Substitutions in an antibody Fv against a bacterial CdiA-CT RNase A domain

The target is a CdiA-CT RNase A domain-containing protein from Microcoleaceae, possibly one domain of it: MTDFTNITPGGGLTAHESAGGHTLARHVDLTETELANRLATQITLPRASSFLNREIAEQAISDAINANQTQITNWLSGNSSRLQINHTATNPIGVTLTRGAPSTVPDHNLQILFRRDSTLRLGYYILTAYPEP

The starting Fv, with its heavy chain (HC) and light chain (LC) each numbered sequentially, is: VH: DVQLQESGPSLVKPSQTLSLTCSVTGDSITDQDWSWIRKFPGNRLEYMGFVDEYDLGYYNPSLKSRISITRDTSKNQYYLDLNSVTTEDTATYYCANLDKGYWGQGTLVTVSA VL: DIVLTQSPATLSVTPGNSVSLSCRASQSVNNNLHWYQQKSHESPRLLIKYASQSLSGIPSRFSGSGSGTDFTLSINSVETEDFGMYFCQQFLTEPYTFGGGTKLEIK

Folding the sequences together gives this model.
């Protein structure tokens, strides 16, 4: 998969989703109704969130990766199967619906969960990424 | 005809890691949330956490530094690891899918020197 | 943590009669409350979700009501297969918590 914007490394979120990730499916460009439906079907899930759109998601993820390169490189030289990083953006990047809340709130933070995969050029793919308040 | 069965040691020494397996038959674990709950002596239940369909763990804050919940879809199993146990971790441990209402029968784990 | 207080601790009933089981929350959980049944030597099962939503495969004699802090599980015309433990569980505020249970037994 070719990265149209080449912002998120390894071919953008589409390439990561093809490798096994689900950021686009679960956390990008979702409506408040779609977030509410997720909470209704996953009783144990305390909140659901979405980046505002794909362009913002890929930029925010790329910024997070760039800001955490040392941590990612150190993780890749080890043997742990997963890495989780966080990052704070200067502008809102998404929205969160918390169970019981009447509406979404804006998000400035994000989490990225990486899965090690030695068959990929990067040595990993993004399993999921999501914004949070 | 869905069954959840806990397995693992019944006795664990303090400071060790408690490791339990939940084996699921009659349904696939791949697209659902899978929880661990424990019942202390005196019948108090504590929700420990769950792992979602994307392998992301959600943990009770009181346990978050010690707990890991993982799964293996090829074996249709999911796991609890609780580090650095003390006698206060003595309890009956249940695996459960709260969305579907499936629960295991429970397994008693005693933490004792 | 949100405390769920179930009462009575034990309820004795003659089959055919109707009963109500109480669950009271220490603070509002809106409708984020489930009811479970556990019969002797069986796994627990989910009876009611979101305080009042019925489930496929659960007899219609089971119904739930309430919101906020006061919740009731009603069993219309108790059958012999209904004896066992019943507990409530809230899932609004982490950590999710359970009630202490009500034992339903034959009078």
């Amino acid at each position: 998969m070719t990265d149209f914007t080449n912002i998120t490394p390894g071919g953008g979120l589409t390439a990561h989703e093809s490798a096994g990730g689900h950021t686009l499916a679960r956390h990008v460009d979702l409506t408040e109704t779609e977030l509410a439906n997720r909470l209704a079907t996953q009783i144990t899930l305390p909140r659901a969130s979405s980046f505002l759109n794909r362009e913002i998601a890929e930029q925010a993820i790329s910024d997070a990766i760039n800001a955490n390169q040392t941590q990612i490189t150190n993780w890749l030289s080890g043997n742990s199967s997963r890495l989780q990083i966080n990052h704070t953006a200067t502008n809102p990047i998404g929205v969160t619906l918390t169970r019981g809340a009447p509406s979404t709130v804006p998000d400035h933070n994000l989490q990225i969960l990486f899965r090690r995969d030695s068959t990929l050029r990067l040595g990993y793919y993004i399993l999921t990424a999501y914004p949070e308040p | 005809d869905v069954q959840l069965q806990e397995s693992g040691p019944s006795l664990v020494k303090p400071s060790q890691t408690l490791s339990l397996t939940c084996s699921v038959t009659g349904d696939s674990i791949t697209d659902q949330d899978w929880s661990w709950i424990r019942k202390f002596p005196g019948n108090r239940l504590e929700y420990m956490g769950f792992v979602d369909e994307y392998d992301l763990g959600y943990y009770n804050p009181s346990l978050k530094s010690r707990i890991s919940i993982t799964r293996d879809t090829s074996k249709n199993q999911y796991y609890l690891d609780l580090n650095s146990v003390t006698t206060e971790d003595t309890a009956t441990y249940y695996c459960a899918n709260l969305d579907k209402g499936y629960w295991g029968q429970g397994t008693l784990v005693t933490v004792s020197a | 943590d949100i405390v769920l207080t179930q009462s009575p601790a034990t309820l004795s009933v003659t089959p055919g009669n109707s009963v109500s089981l109480s669950c009271r929350a220490s603070q509002s959980v809106n409708n984020n409350l489930h009811w479970y049944q556990q019969k002797s030597h069986e796994s627990p099962r989910l009876l009611i979700k979101y305080a009042s939503q019925s489930l496929s495969g659960i007899p219609s004699r089971f119904s739930g009501s309430g919101s906020g802090t006061d919740f009731t599980l009603s069993i219309n015309s108790v059958e012999t297969e209904d004896f066992g433990m019943y507990f409530c569980q809230q899932f609004l505020t982490e950590p999710y918590t359970f009630g202490g249970g009500t034992k339903l037994e034959i009078k």

Every structure and binding effect described here is predicted by computation, not measured.

Which direction does predicted binding move with HC aspartate 33 to asparagine? Upward. In CDR-H1, Asp33 hydrogen bonds to the target's Gln42 and Thr44. Asn33 keeps the Thr44 bond, and HC Asp99 gains one to the same threonine. Removing a negative charge near Asp99 may suit this uncharged stretch of target loop. The variant becomes the reference, the best design so far.

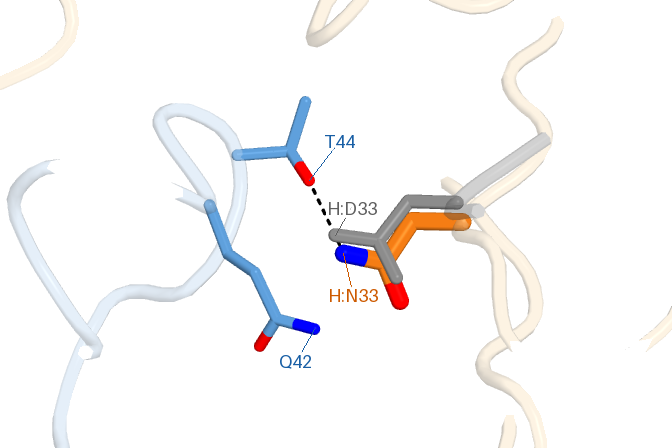
HC aspartate 33 to asparagine beside target Gln42 and Thr44, with the old side chain gray, the new one orange and target residues blue. These views use one predicted model apiece and draw its polar contacts as dashes; the text goes by what most predictions agree on, which may be fewer bonds.

What happens to modelled binding in the HC tyrosine 58 to histidine variant? It likely goes up. Tyr58 in CDR-H2 rests against target Pro46, while the smaller histidine makes no lasting contact. Elsewhere, HC Asp31 gains a salt bridge to target Arg26, HC Asn33 trades its hydrogen bond to target Thr44 for packing, and HC Leu98 leaves that threonine. The benefit may come from this resettling, and His58 joins the reference.

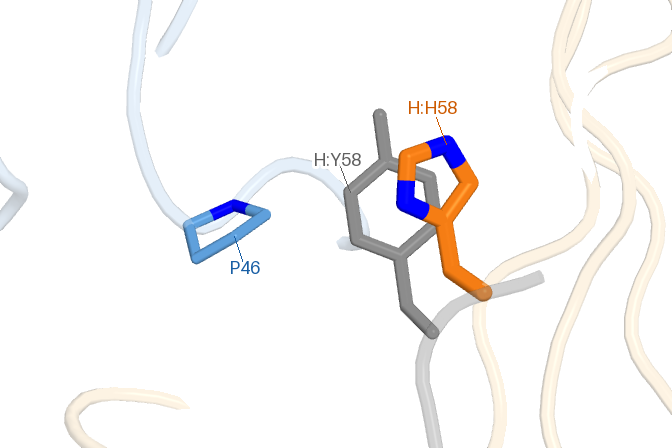
HC tyrosine 58 to histidine, with target Pro46.

If you tried HC tyrosine 54 to phenylalanine with HC aspartate 55 to asparagine, what would you anticipate for binding? A predicted decline. Tyr54 in CDR-H2 lies against the target's His22, Arg26, His27, Leu127 and Thr128, and phenylalanine loses His27 and Leu127. Asn55 keeps a backbone hydrogen bond to target Arg82 but, being neutral, gives up the salt bridge to target Arg115. Either loss could matter, and neither substitution is kept.

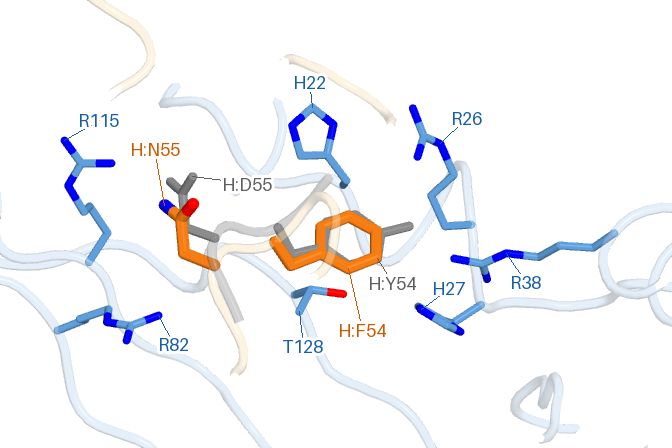
HC tyrosine 54 to phenylalanine and aspartate 55 to asparagine, with target residues including His22, Arg26, His27, Arg82 and Arg115.

Should HC aspartate 31 to tyrosine go into an affinity-maturation round? No; it is predicted to undermine binding. The CDR-H1 aspartate pairs with target Arg26, whereas tyrosine only grazes that arginine and target His22. Contacts around target Thr44 shuffle, and LC Phe91 stops packing against target Arg99. The ring seems a poor exchange for a complementary charge, so Asp31 stays.

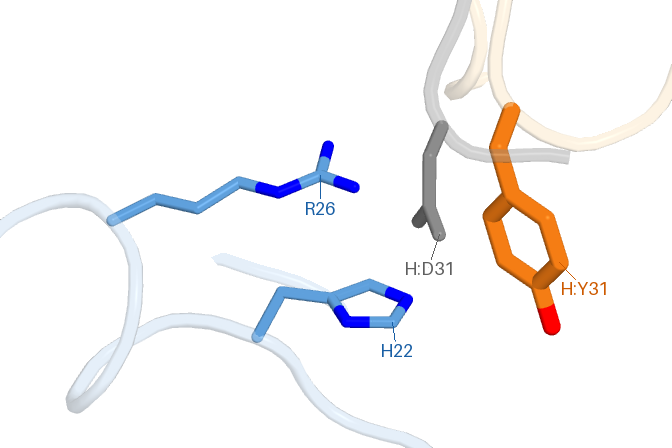
HC aspartate 31 to tyrosine, with target His22 and Arg26.

Does HC serine 35 to valine, together with LC tyrosine 96 to valine, strengthen or weaken the modelled complex? It does neither. HC residue 35 only brushes target Thr44 in either form. Tyr96 in CDR-L3 packs against Thr44 and hydrogen bonds to its backbone, while valine has no stable contact. HC Asn33 and Asp99 also lose contacts with Thr44. These losses do not explain the level outcome, and the reference is unchanged.

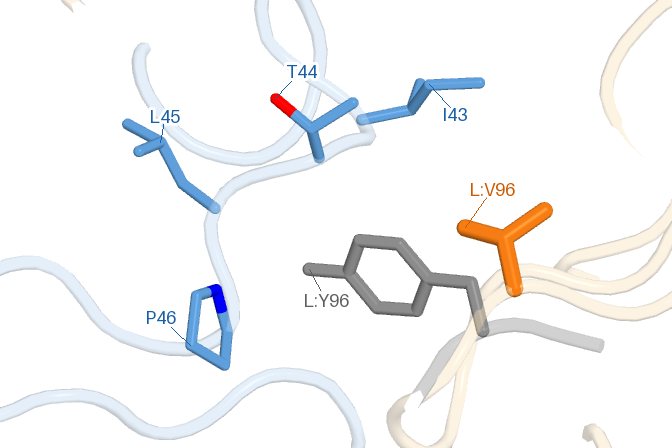
LC tyrosine 96 to valine, with target Ile43, Thr44, Leu45 and Pro46.

Would the LC phenylalanine 91 to threonine variant bind better or worse than the reference? Neither; the prediction is about the same. Phe91 in CDR-L3 packs against target Ile43 and Arg99, and its backbone hydrogen bonds to the arginine. Threonine hardly reaches either. Neighbours may compensate, since LC Asn32 gains a hydrogen bond to target Arg99 and LC Tyr50 adds contacts with target Leu39 and Ala40. Phe91 is retained.

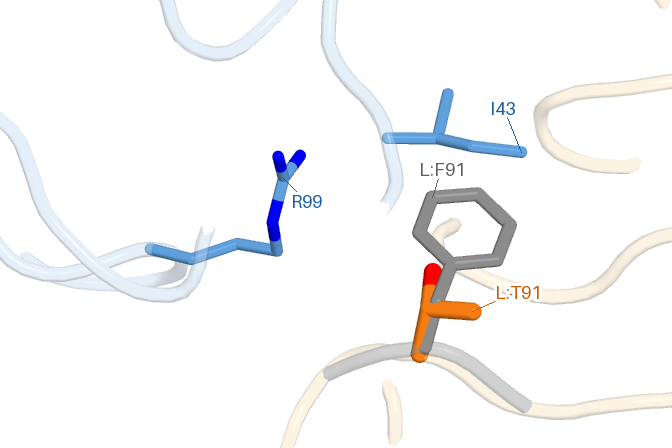
LC phenylalanine 91 to threonine, with target Ile43 and Arg99.

Which way does computed binding move with LC tyrosine 96 to methionine? Upward. Methionine still packs against target Thr44 but cannot make the tyrosine's hydrogen bond to its backbone, and LC Asn32 slips off target Arg99. No new contact explains the gain, though a nonpolar side chain slimmer than the ring may fit more easily. Met96 enters the reference.

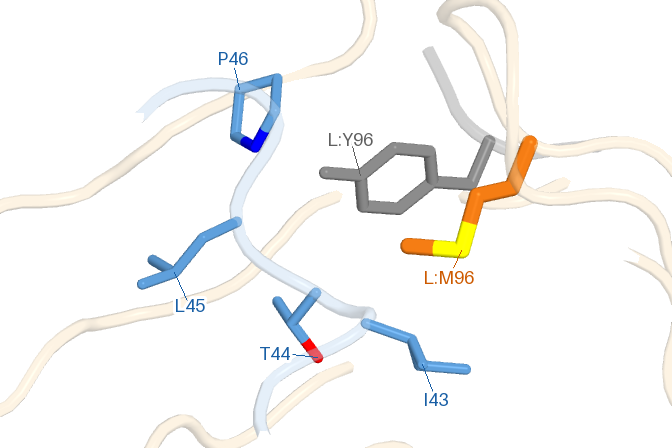
LC tyrosine 96 to methionine, with target Ile43 through Pro46.

What happens to predicted binding in the HC phenylalanine 50 to tyrosine variant? It likely stays put. Phe50 in CDR-H2 covers target Thr44 and Leu45, while the more polar tyrosine keeps only Thr44. Nearby changes may cancel: HC Asp55 gains a salt bridge to target Arg82, for instance, while LC Tyr50 loses its packing on target Ile43. The reference keeps HC Phe50.

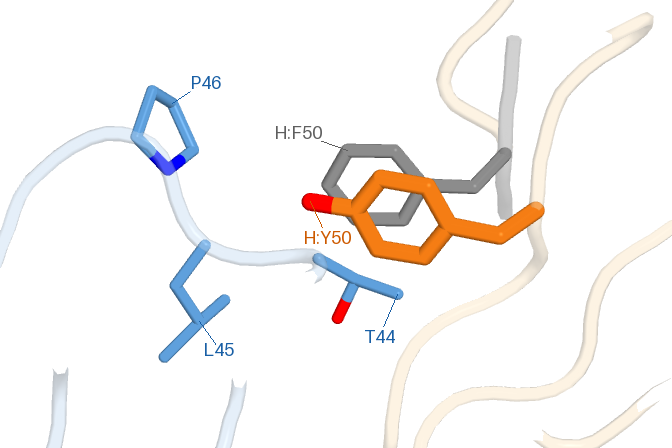
HC phenylalanine 50 to tyrosine, with target Thr44, Leu45 and Pro46.

If you tried LC phenylalanine 91 to tyrosine, what outcome would you anticipate? A steep decline in predicted binding. Phenylalanine sits against target Ile43 and Arg99, but with tyrosine no reliable bound arrangement emerges, so there are no new contacts to inspect. Since the smaller threonine is tolerated, the ring's tip may lack room or a partner for a hydroxyl. The substitution is dropped.

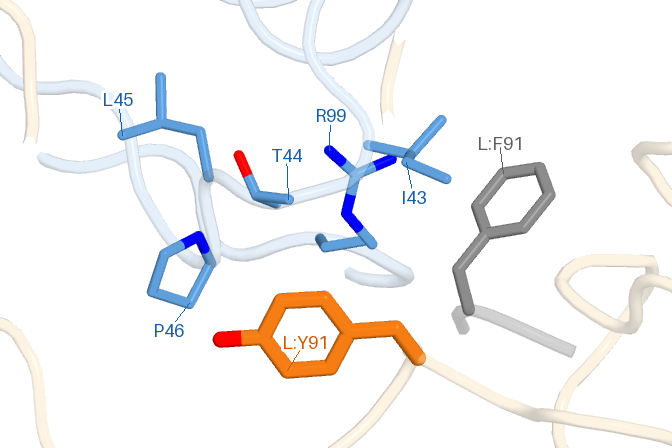
LC phenylalanine 91 to tyrosine, with target Ile43 through Pro46 and Arg99.

Should HC asparagine 33 to aspartate, a reversion, go into an affinity-maturation round? No; it seems to weaken binding in the model. Aspartate keeps the asparagine's hydrogen bond to target Gln42 and packing on target Thr44, and even adds a bond to Thr44. However, HC Asp99 loses both its hydrogen bonds to that threonine. This again suggests that two nearby carboxylates compete, and Asn33 remains.

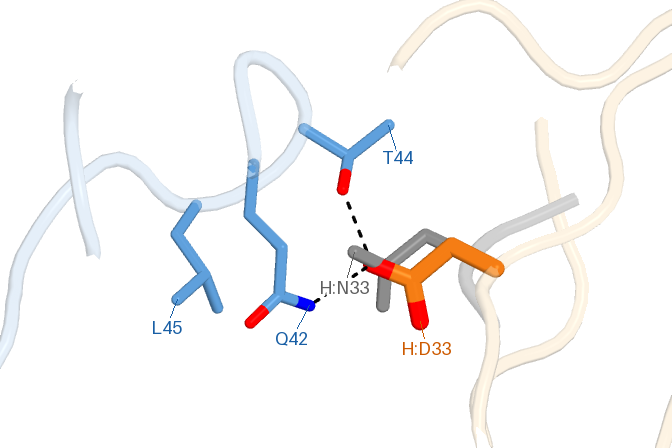
HC asparagine 33 to aspartate, with target Gln42, Thr44 and Leu45.

Does LC methionine 96 to isoleucine strengthen or weaken the complex? It is predicted to do neither. The shorter, branched isoleucine only skims target Thr44, where methionine packs, and LC Tyr50 loses contact with target Ile43. Close packing from position 96 appears dispensable, but with nothing gained, Met96 stays.

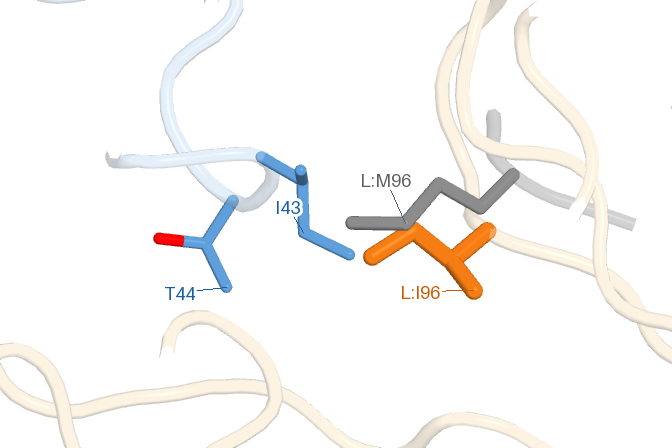
LC methionine 96 to isoleucine, with target Ile43 and Thr44.

Would a variant with LC tyrosine 50 to phenylalanine and LC glutamate 94 to histidine bind better or worse? Better than the reference, by prediction. In CDR-L2, Phe50 keeps the packing on target Ala40 and Ile43 without the hydrogen bond to the Ala40 backbone. In CDR-L3, His94 stays against target Pro46 and exchanges a salt bridge with target Arg47 for a hydrogen bond to the backbone of target Thr44. LC Asn32 also returns to target Arg99. A nonpolar ring may suit the alanine and isoleucine, and histidine may help hold the loop, but their shares cannot be separated. Both are carried forward.

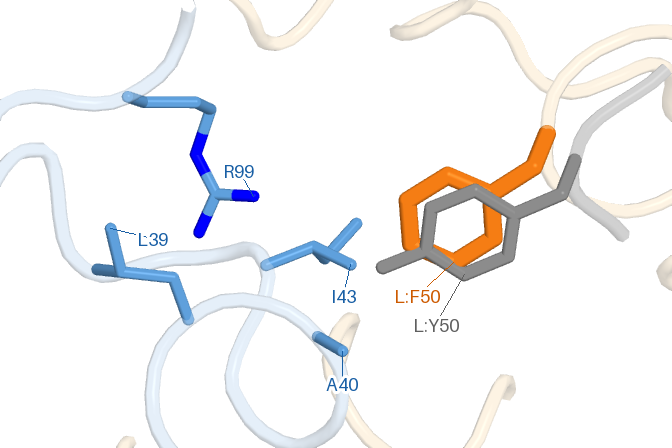
LC tyrosine 50 to phenylalanine, with target Leu39, Ala40, Ile43 and Arg99.

Which direction does expected binding move with LC methionine 96 to leucine? Nowhere; it stays flat. Leucine gives up the packing on target Thr44 and forms no persistent contact. As with isoleucine, this suggests that methionine's advantage over tyrosine owes little to touching the target. The reference keeps Met96.

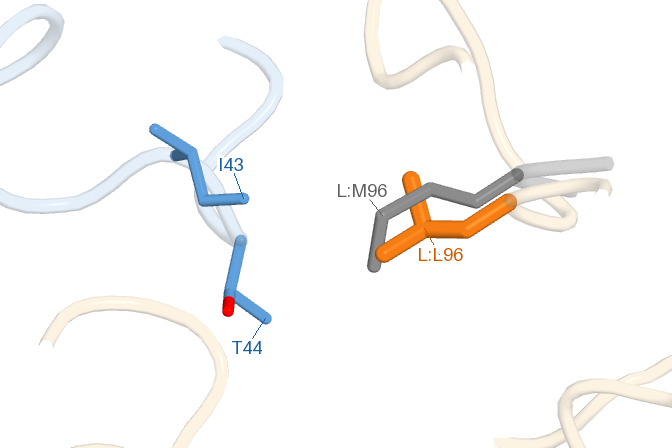
LC methionine 96 to leucine, with target Ile43 and Thr44.

What happens to computed binding in the HC aspartate 55 to serine variant? It likely holds steady. Serine loses the salt bridge to target Arg115 but preserves the backbone hydrogen bond to target Arg82. The charge therefore seems optional, which hints that the earlier paired decline came from HC Phe54, although asparagine could carry its own cost. Asp55 stays.

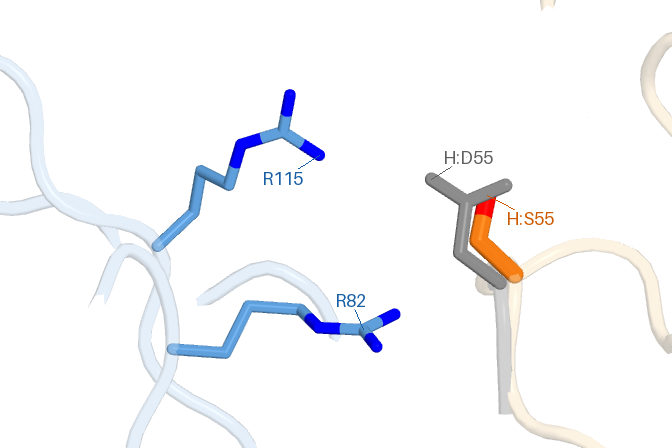
HC aspartate 55 to serine, with target Arg82 and Arg115.

If you tried HC aspartate 55 to valine with LC asparagine 32 to isoleucine, what would you anticipate? A decline in modelled binding. Val55 keeps the backbone bond to target Arg82 and loses the bridge to target Arg115, just as serine does. Ile32 in CDR-L1 packs against target Arg99 like asparagine, but LC Phe91 loses its backbone bond to that arginine. Greasy, branched side chains may sit poorly beside these charged residues. Either substitution could be responsible, and both are set aside.

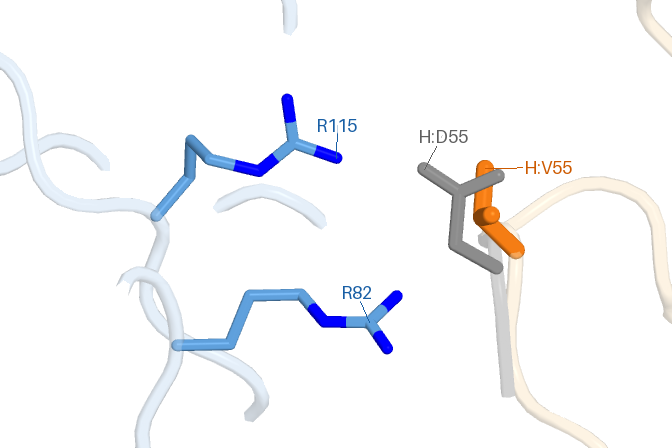
HC aspartate 55 to valine, with target Arg82 and Arg115.

Should HC aspartate 99 to glutamate go into an affinity-maturation round? No; it is expected to hurt binding. Like the CDR-H3 aspartate, glutamate packs against target Gln42 and hydrogen bonds to target Ile43 and Thr44, and it adds packing on Thr44. Yet HC Glu53 loses a salt bridge to target Arg38, and LC His34 leaves target Ile43. The extra methylene may nudge the partners out of register, so Asp99 is kept.

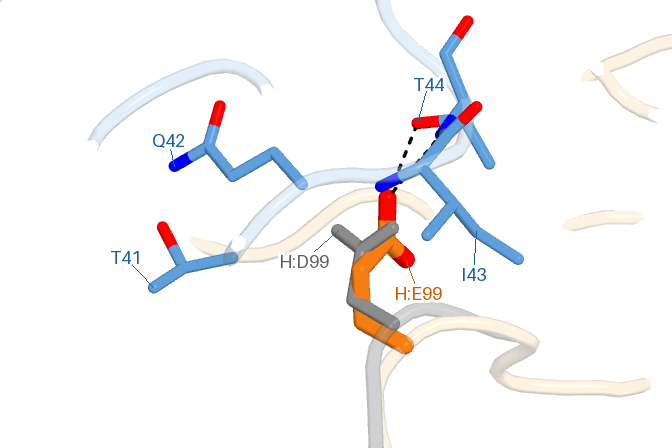
HC aspartate 99 to glutamate, with target Thr41, Gln42, Ile43 and Thr44.

Which design comes out best overall? The one carrying HC Asn33 and His58 with LC Phe50, His94 and Met96, which is predicted to bind far better than the start, with a confidently modelled interface: VH: DVQLQESGPSLVKPSQTLSLTCSVTGDSITDQNWSWIRKFPGNRLEYMGFVDEYDLGHYNPSLKSRISITRDTSKNQYYLDLNSVTTEDTATYYCANLDKGYWGQGTLVTVSA VL: DIVLTQSPATLSVTPGNSVSLSCRASQSVNNNLHWYQQKSHESPRLLIKFASQSLSGIPSRFSGSGSGTDFTLSINSVETEDFGMYFCQQFLTHPMTFGGGTKLEIK

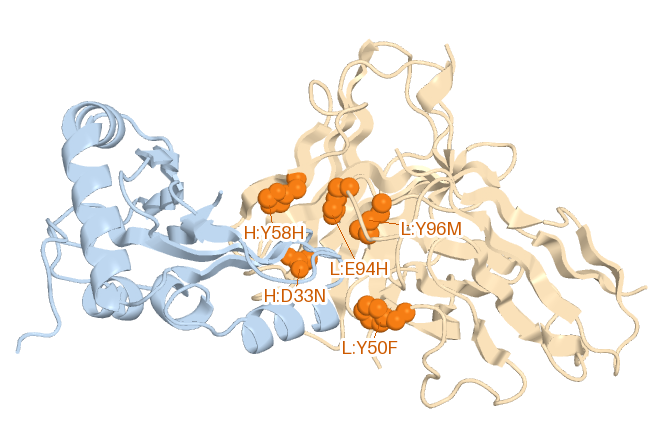
The whole final complex, with the target pale blue, the binder pale orange and side chains that differ from the start as orange spheres.

What does this target want from a binder? The predictions favor a close hold on its loop from Gln42 to Pro46. HC Asp99 supplies hydrogen bonds from a short acidic side chain, with neutral HC Asn33 nearby. HC Phe50 and LC Phe50, Phe91 and His34 pack rings around the loop, and LC His94 bonds to its backbone. LC position 96 does well with methionine, isoleucine or leucine, and HC position 58 prefers histidine to tyrosine.

Beyond the loop, the modelled interface pairs HC Asp31 and Glu53 with target Arg26, and Glu53 also with target Arg38. HC Tyr54 lies against target His22, Leu113, Leu127 and Thr128, and small, polar aspartate or serine serves at HC 55. The predictions argue most strongly against tyrosine at LC 91, and also against tyrosine at HC 31, aspartate at HC 33 and glutamate at HC 99. They likewise disfavor HC Phe54 with Asn55, and HC Val55 with LC Ile32, though only as pairs.